# Editing an antibody Fv against a bacterial DUF3224 protein

The target was a bacterial DUF3224 domain-containing protein, or possibly one domain of it. The site spanned several β-strands and their adjoining loops, with a mix of hydrophobic and charged side chains.

Target sequence: MNAKGTFTIEFRPEPPLDQADGITLARMSGDKRFSGPLEAESAVHMLSARASEHDSAAYVAIERVVGTLGGKRGSFVLVHRGVSDRGQLALTVAVVPDSGTGALRGLSGEMAIAIEDGAHHYDFEYSLPS

Starting Fv: VH: QVQLQESGAELVRPGASVKLSCKASGYSFNTSGFNWVKQRPGQGLEWIGNIGTYSGNTNYNQKFKDKATLTVDKSSNTAYIQLSSPTSEDSAVYYCTRLGMFRYYWGQGTTLTVSA VL: DIQLTQSPALMSASPGEKVTMTCSASSSVKLVYWYQQKPRSSPKPWIYLAYFLDSGVPARFSGSGSGTSYSLTISSMEAEDAATYYCQQNKLGLLTFGGGTKLELK

A model of the two together, with the target as the first chain:
Amino acid sequence: MNAKGTFTIEFRPEPPLDQADGITLARMSGDKRFSGPLEAESAVHMLSARASEHDSAAYVAIERVVGTLGGKRGSFVLVHRGVSDRGQLALTVAVVPDSGTGALRGLSGEMAIAIEDGAHHYDFEYSLPS
Amino acid sequence: QVQLQESGAELVRPGASVKLSCKASGYSFNTSGFNWVKQRPGQGLEWIGNIGTYSGNTNYNQKFKDKATLTVDKSSNTAYIQLSSPTSEDSAVYYCTRLGMFRYYWGQGTTLTVSA
Amino acid sequence: DIQLTQSPALMSASPGEKVTMTCSASSSVKLVYWYQQKPRSSPKPWIYLAYFLDSGVPARFSGSGSGTSYSLTISSMEAEDAATYYCQQNKLGLLTFGGGTKLELK
């Protein structure tokens, strides 16, 4: 099954946790609103590292998404792993196993993201048990 | 590496059509939008507008809505700005810039000179 | 329509002095960026997301603030820091630049 739509995010950046020798470690949070077949909200919690010499970076994030997916109400957790190798971005966003609740119990899937100014786009490929 | 390569300097006559380009490379994941920024000699930075390569959506600064037309060629990951009826007021450096995941990448700028 | 006002428009500092400049928004913003520009050069990304130093930016720089008030601080002025600094915000895909603060070496 597939769901495509948009999301907005309001980041709440925080001062760096550590900053030395061209390396920055940071924590930030954000509030997300999804629109389309996924109608939901989440709070995202993020840790990042940046190596400034060659513009490489990584982040991990966890977010609990609460709302409806294809008309089914519940919640689930997404885990993010993004790596930028000198600007080449590799990003995975996947449903944490067994994190689905309500009508979303047994949800699995992966989400692709397109980053644009304003609203970002999601392409969520998912499965639900029958 | 992420790179934004802008077209070379342009010298045009008033009223002649002009179209500047910005090619993005070094992205292996979904592309973001392109922003265009104008800077006249000795002046500050002015945002012109942006276009989304995924959506095709545009946003314009109202000051430039009748001056600039933004387009994109998704297959070549290239953004364009077309300036209608150029005048000396359009003589400036034009930058393209693009939001990655957290930060902006900038092109080197294209100098446009509009002369008689 | 969000407006950014930078102050002061012009300032000077001697080597070793602490420098602070401000960027005020007409309404609350979250995504704030700073740029350094020297004469005859393109703007260089300097601070992103209000707090984070971009590539190659010396540790004497920092960013702070929230809501409608953001600041760029240099803990100890160096000659190479003389430049014009611009702030920028992005709210729902609509970008605004401040008018700039020109920092001169005294």

All structures and binding outcomes here were computed rather than measured. Numbering runs sequentially along each chain, without an antibody scheme. Binder residues are marked heavy or light, and all others belong to the target.

## 1. Light Y51F

The light Y51F variant was predicted to bind more strongly than the starting design and became the current lead. Both rings lay against target Pro13, Glu14 and Pro15, a proline-rich stretch that may have had little use for a hydroxyl. Contacts elsewhere came and went, leaving no clear explanation for the gain.

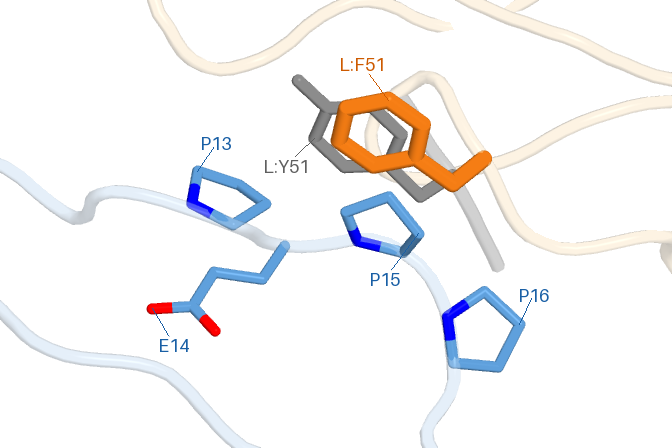
Light Y51F beside target Pro13, Glu14 and Pro15, with the old side chain gray, the new one orange and target residues blue. Throughout, dashed lines are the polar contacts of just the one model drawn; the text follows the consensus of the predictions, so the two can differ.

## 2. Heavy S32G/M101F

Checked in silico, heavy S32G/M101F looked like an upgrade, and both edits were kept. Heavy Ser32 had only grazed target Ile115 in the current lead, whereas glycine made a backbone hydrogen bond with it. In CDR-H3, heavy Met101 had rested on target Tyr59; phenylalanine also covered Ala57 and bonded through its backbone to Arg50. Either a more flexible CDR-H1 or a broader hydrophobic face could have been responsible.

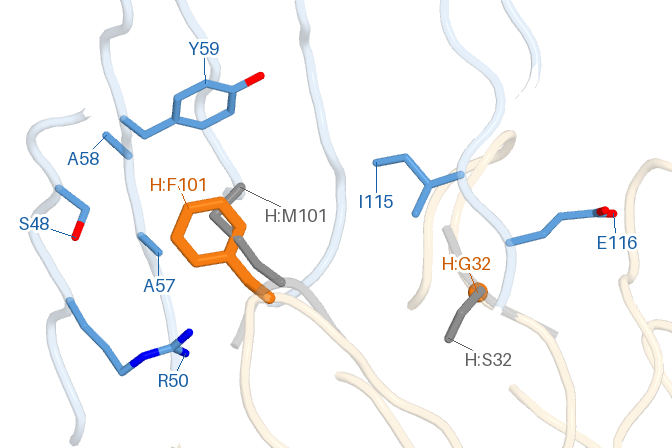
Heavy S32G/M101F with target Arg50, Ala57, Tyr59 and Ile115.

## 3. Heavy G32Y / light F51Y

The heavy G32Y / light F51Y variant was expected to lose affinity and was dropped. Both positions kept their contacts, but heavy Gly26 and heavy Ser28 lost hydrogen bonds to target Gln88 and Leu89. Because the light edit reversed an earlier gain, the bulkier heavy residue could not be blamed alone.

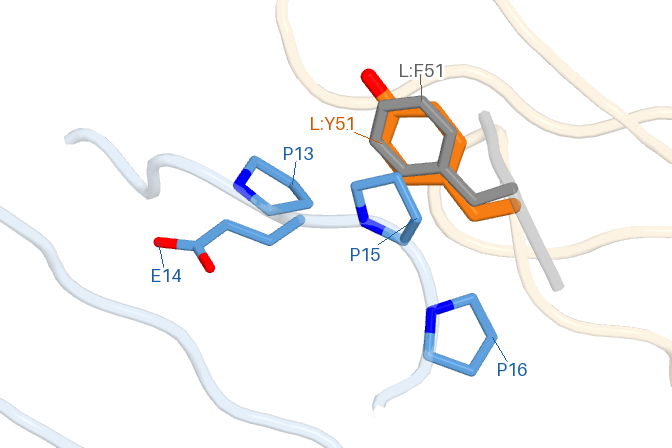
Light F51Y beside target Pro13, Glu14 and Pro15.

## 4. Light F52Y

Light F52Y seemed to do little to predicted binding, so the phenylalanine stayed. Tyrosine preserved the packing against target Pro16, Thr24 and Ala26 and added a hydrogen bond to the Glu14 backbone. That bond may only have repaid the cost of stripping water from the hydroxyl.

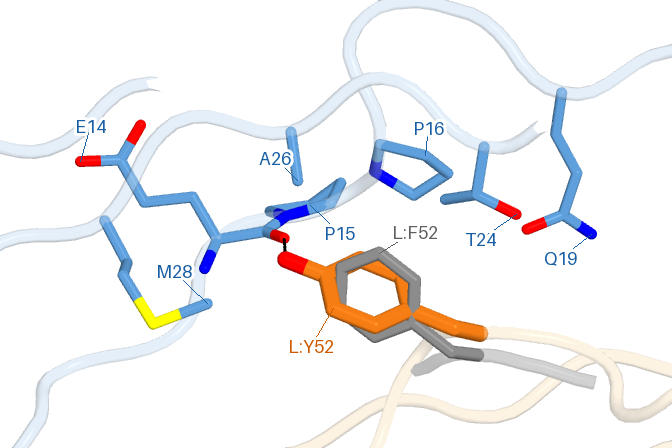
Light F52Y with target Glu14, Pro16, Thr24 and Ala26.

## 5. Heavy S55N / light L31Y

For heavy S55N / light L31Y, modelled binding was far weaker than the current lead's. Heavy Ser55 had held target Glu116 through both backbone and side chain; with asparagine, the CDR-H2 backbone bonded to Asp117 instead. Light Tyr31 added target Phe11 to the leucine's Pro13 contact, but the pose shifted and CDR-H1 lost bonds to Gly87, Gln88 and Leu89. Either larger side chain might have forced the move.

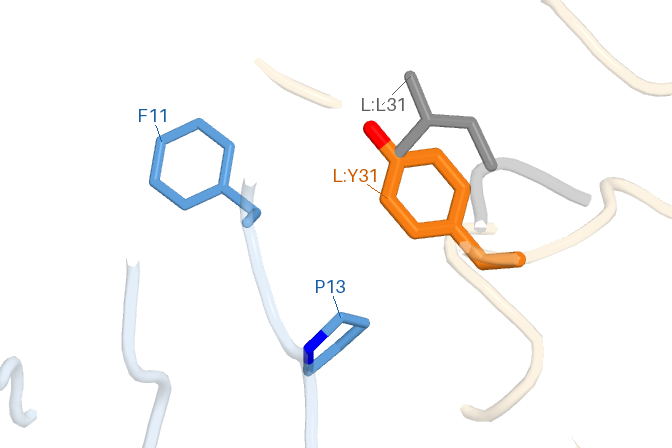
Light L31Y near target Phe11 and Pro13, with the old binder laid onto the new pose.

## 6. Heavy Y105R / light K30Y

In the calculations, heavy Y105R / light K30Y came out as an improvement and became the current lead. Heavy Tyr105 had hydrogen-bonded to target Asp55, and arginine made this a salt bridge. Light Lys30 had lain against target Arg12; tyrosine hydrogen-bonded to it and also packed against Glu10. Both edits plausibly suited the local charges, one pairing with an acid and the other removing a cation beside an arginine, though their contributions were not separated.

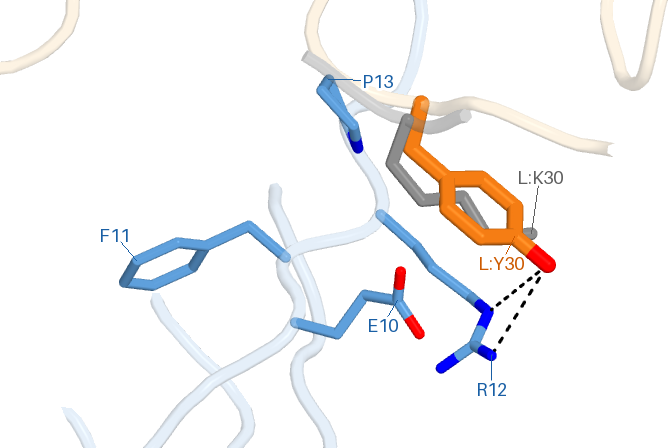
Light K30Y with target Glu10 and Arg12.

## 7. Heavy G32L/R103V

Heavy G32L/R103V was predicted to lose a great deal of affinity. Heavy Leu32 gave up the glycine's backbone bond to target Ile115, and CDR-H1 lost bonds to Gly87 and Gln88. Heavy Val103 still touched target Arg50 without the arginine's like charge, but any relief was apparently outweighed, and heavy Arg105 now sat close to that same charge.

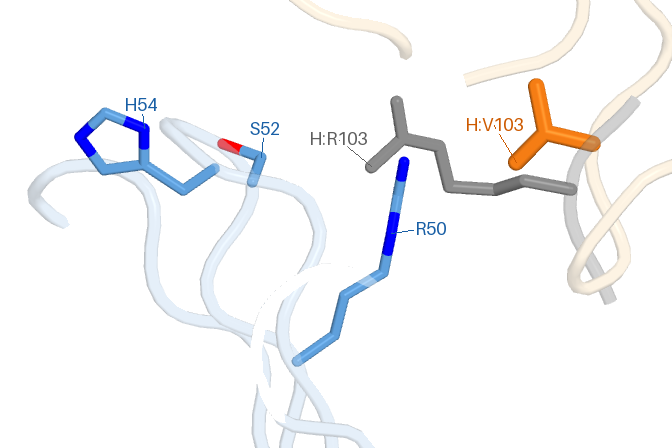
Heavy R103V near target Arg50, Ser52 and His54.

## 8. Heavy T53R/R103G

The heavy T53R/R103G change seemed to hurt computed binding badly. Heavy Arg53 bonded through its backbone to target Asp117, where threonine had bonded to Glu116, and the pose moved. Heavy Gly103 lost the arginine's packing against target Arg50. Again, removing a like charge did not rescue a variant that shed other contacts.

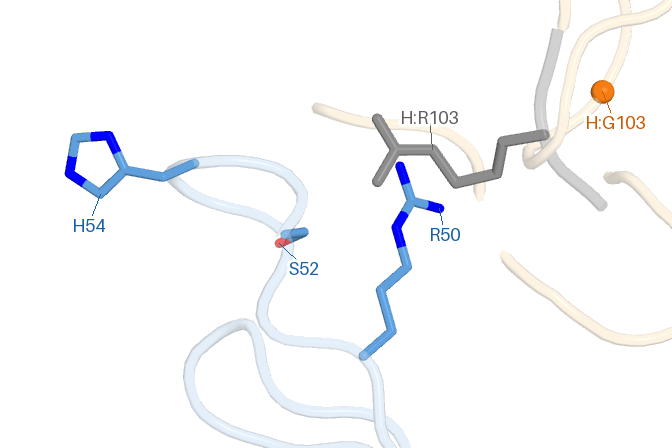
Heavy R103G near target Arg50, Ser52 and His54.

## 9. Heavy Y54Q/S55R

With heavy Y54Q/S55R, predicted binding fell far below the current lead's. Heavy Tyr54 had covered target Ala114, Glu116 and His121; glutamine lay against Glu116 and Asp117. Heavy Arg55 formed a salt bridge with Glu116, yet both edited positions moved their backbone bonds to Asp117. The charge pair was apparently a poor trade for the ring and the original hydrogen bonds.

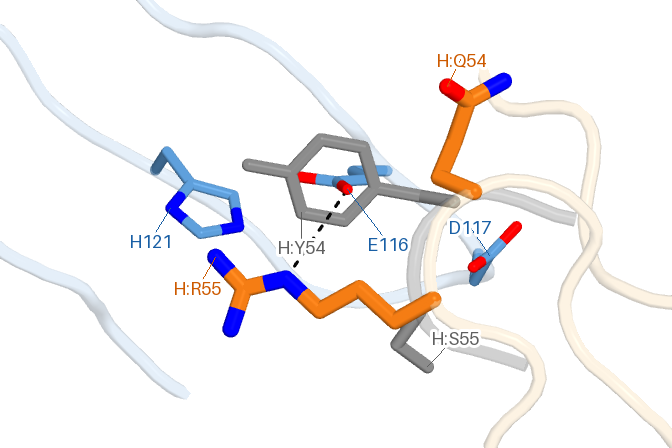
Heavy Y54Q/S55R with target Glu116, Asp117 and His121, the old binder superposed on the new pose.

## 10. Heavy F102S / light F52V

Once modelled, heavy F102S / light F52V looked like a downgrade. Heavy Phe102 had covered target Phe11, Met28 and Met46, while serine merely brushed Arg50. Light Val52 kept target Thr24 but lost Pro16 and Ala26. Reduced hydrophobic burial at one or both patches was the likely cost.

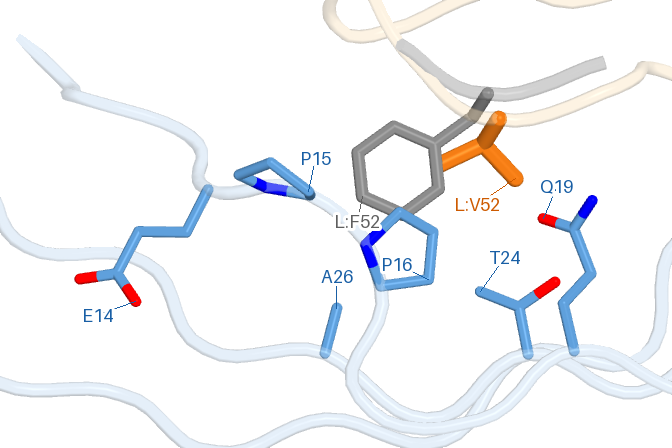
Light F52V with target Pro16, Thr24 and Ala26.

## 11. Heavy S55L/F102A

The heavy S55L/F102A variant was expected to give up affinity. Heavy Leu55 retained the backbone bond to target Glu116 but had no hydroxyl for the second bond. Heavy Ala102, like serine before it, fell short of Phe11 and the two methionines, suggesting that this patch needed size as well as nonpolar character.

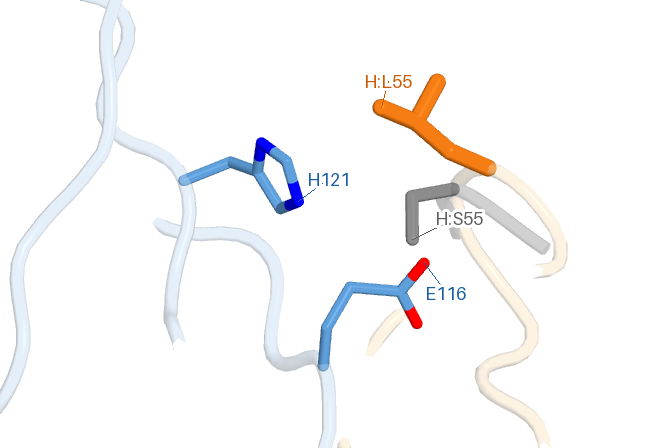
Heavy S55L beside target Glu116 and His121.

## 12. Heavy Y54F

Heavy Y54F appeared to leave predicted binding about the same and was not adopted. Phenylalanine reproduced the packing against target Ala114, Glu116 and His121 and kept the backbone bond, so the hydroxyl looked dispensable.

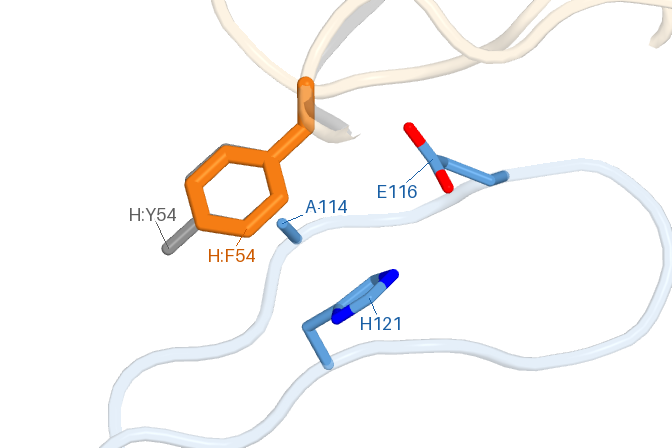
Heavy Y54F against target Ala114, Glu116 and His121.

## 13. Heavy G26E/G33A

Binding of heavy G26E/G33A was computed to be weaker than the current lead's. Heavy Ala33 made firmer contact with target Asp117 than glycine had. However, heavy Glu26 lost the backbone bond to target Gln88, and heavy Ser28 let go of Gly87. CDR-H1 may have needed one or both glycines to hold its shape.

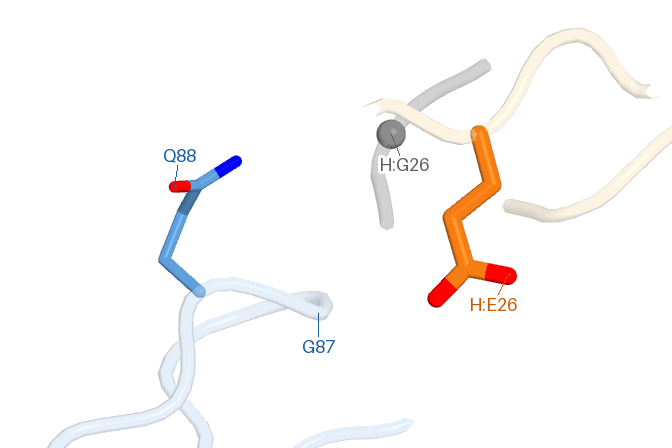
Heavy G26E near target Gly87 and Gln88.

## 14. Heavy F101S / light Y30E

In silico, heavy F101S / light Y30E looked like a severe downgrade. Heavy Ser101 kept the backbone bond to target Arg50 but lost the ring's packing with Ala57, Tyr59, Ser84 and Leu89. Light Glu30 hardly engaged the tyrosine's partner Arg12, perhaps because target Glu10 repelled it. The pose shifted, and heavy Thr53 bonded to Asp117.

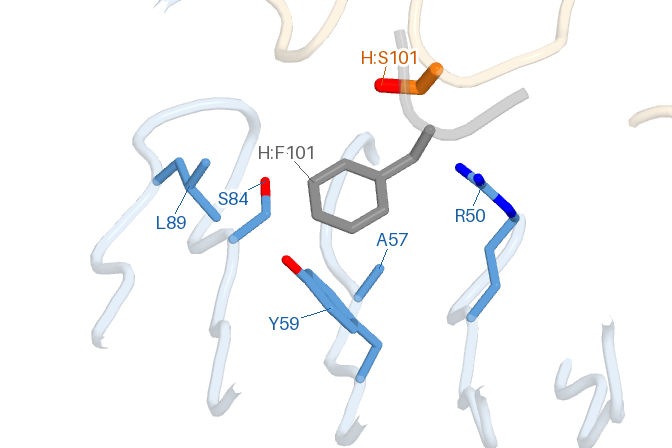
Heavy F101S with target Arg50, Ala57, Tyr59, Ser84 and Leu89.

## 15. Heavy S55F

Heavy S55F was predicted to lower affinity. Phenylalanine kept the backbone bond to target Glu116 and the contact with His121, but lost the serine's side-chain bond. Contacts also rearranged around CDR-H1 and the heavy N-terminus. This single edit supported a preference for a small hydrogen-bond donor here, consistent with the asparagine, arginine and leucine variants.

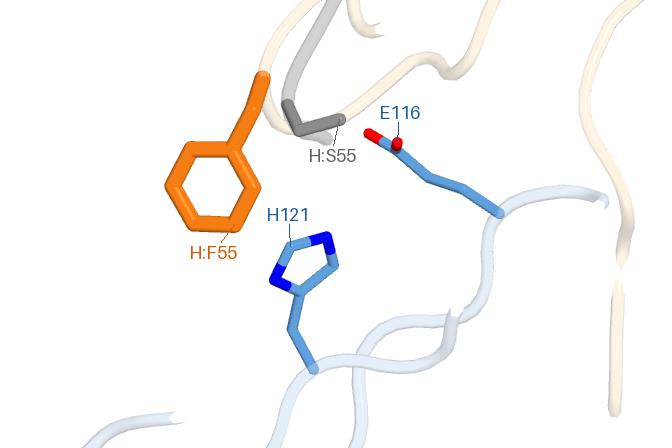
Heavy S55F beside target Glu116 and His121.

## 16. Light Y30N/L53Y

Light Y30N/L53Y seemed to hurt modelled binding greatly. Light Tyr53 engaged target Gln19, which leucine had only skimmed. Light Asn30 stayed against target Glu10 and bonded to the Phe11 backbone, but abandoned Arg12, while light Lys91 lost its salt bridge to Glu10. These losses probably outweighed the new bonds, although neither edit was tested alone.

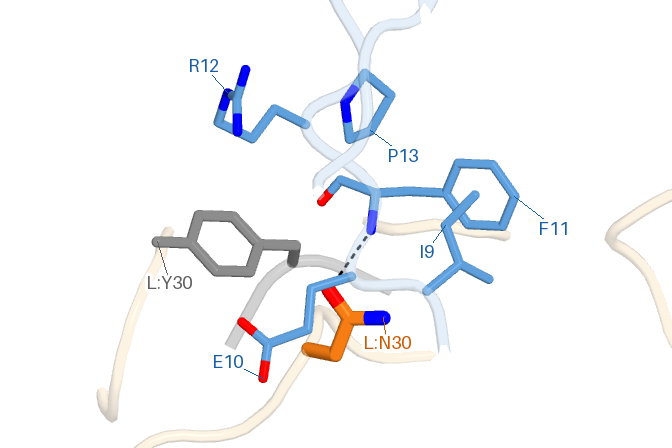
Light Y30N with target Glu10, Phe11 and Arg12.

## The final design and what the predictions favored

Variant 6 was the best overall, carrying heavy S32G/M101F/Y105R and light K30Y/Y51F. It was predicted to bind far better than the start, with a confidently modelled interface.

Final Fv: VH: QVQLQESGAELVRPGASVKLSCKASGYSFNTGGFNWVKQRPGQGLEWIGNIGTYSGNTNYNQKFKDKATLTVDKSSNTAYIQLSSPTSEDSAVYYCTRLGFFRYRWGQGTTLTVSA VL: DIQLTQSPALMSASPGEKVTMTCSASSSVYLVYWYQQKPRSSPKPWIYLAFFLDSGVPARFSGSGSGTSYSLTISSMEAEDAATYYCQQNKLGLLTFGGGTKLELK

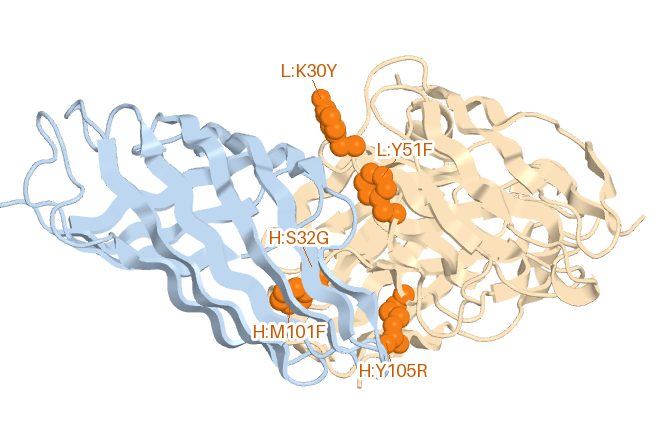
The whole final complex, with the target pale blue, the binder pale orange and side chains that differ from the start as orange spheres.

The predictions favored aromatic rings over the target's hydrophobic patches: heavy Phe101 on Ala57 and Tyr59, heavy Phe102 on Phe11, Met28 and Met46, and light Phe51 along Pro13 to Pro15. Phenylalanine and tyrosine served about equally at light 52 and heavy 54. At the charged patches, the favored pairings were heavy Arg105 with Asp55 and light Tyr30 with Glu10 and Arg12. Many of these preferences came from paired edits and remained inferences.

They also favored small residues where the binder's backbone met the target's loops: glycine at heavy 26 and heavy 32, facing Gln88 and Ile115, and serine at heavy 55, holding Glu116. The things to avoid were bulk at these positions, small replacements for the rings, and edits that moved the CDR-H2 backbone bonds from Glu116 to Asp117, even when they offered a new salt bridge.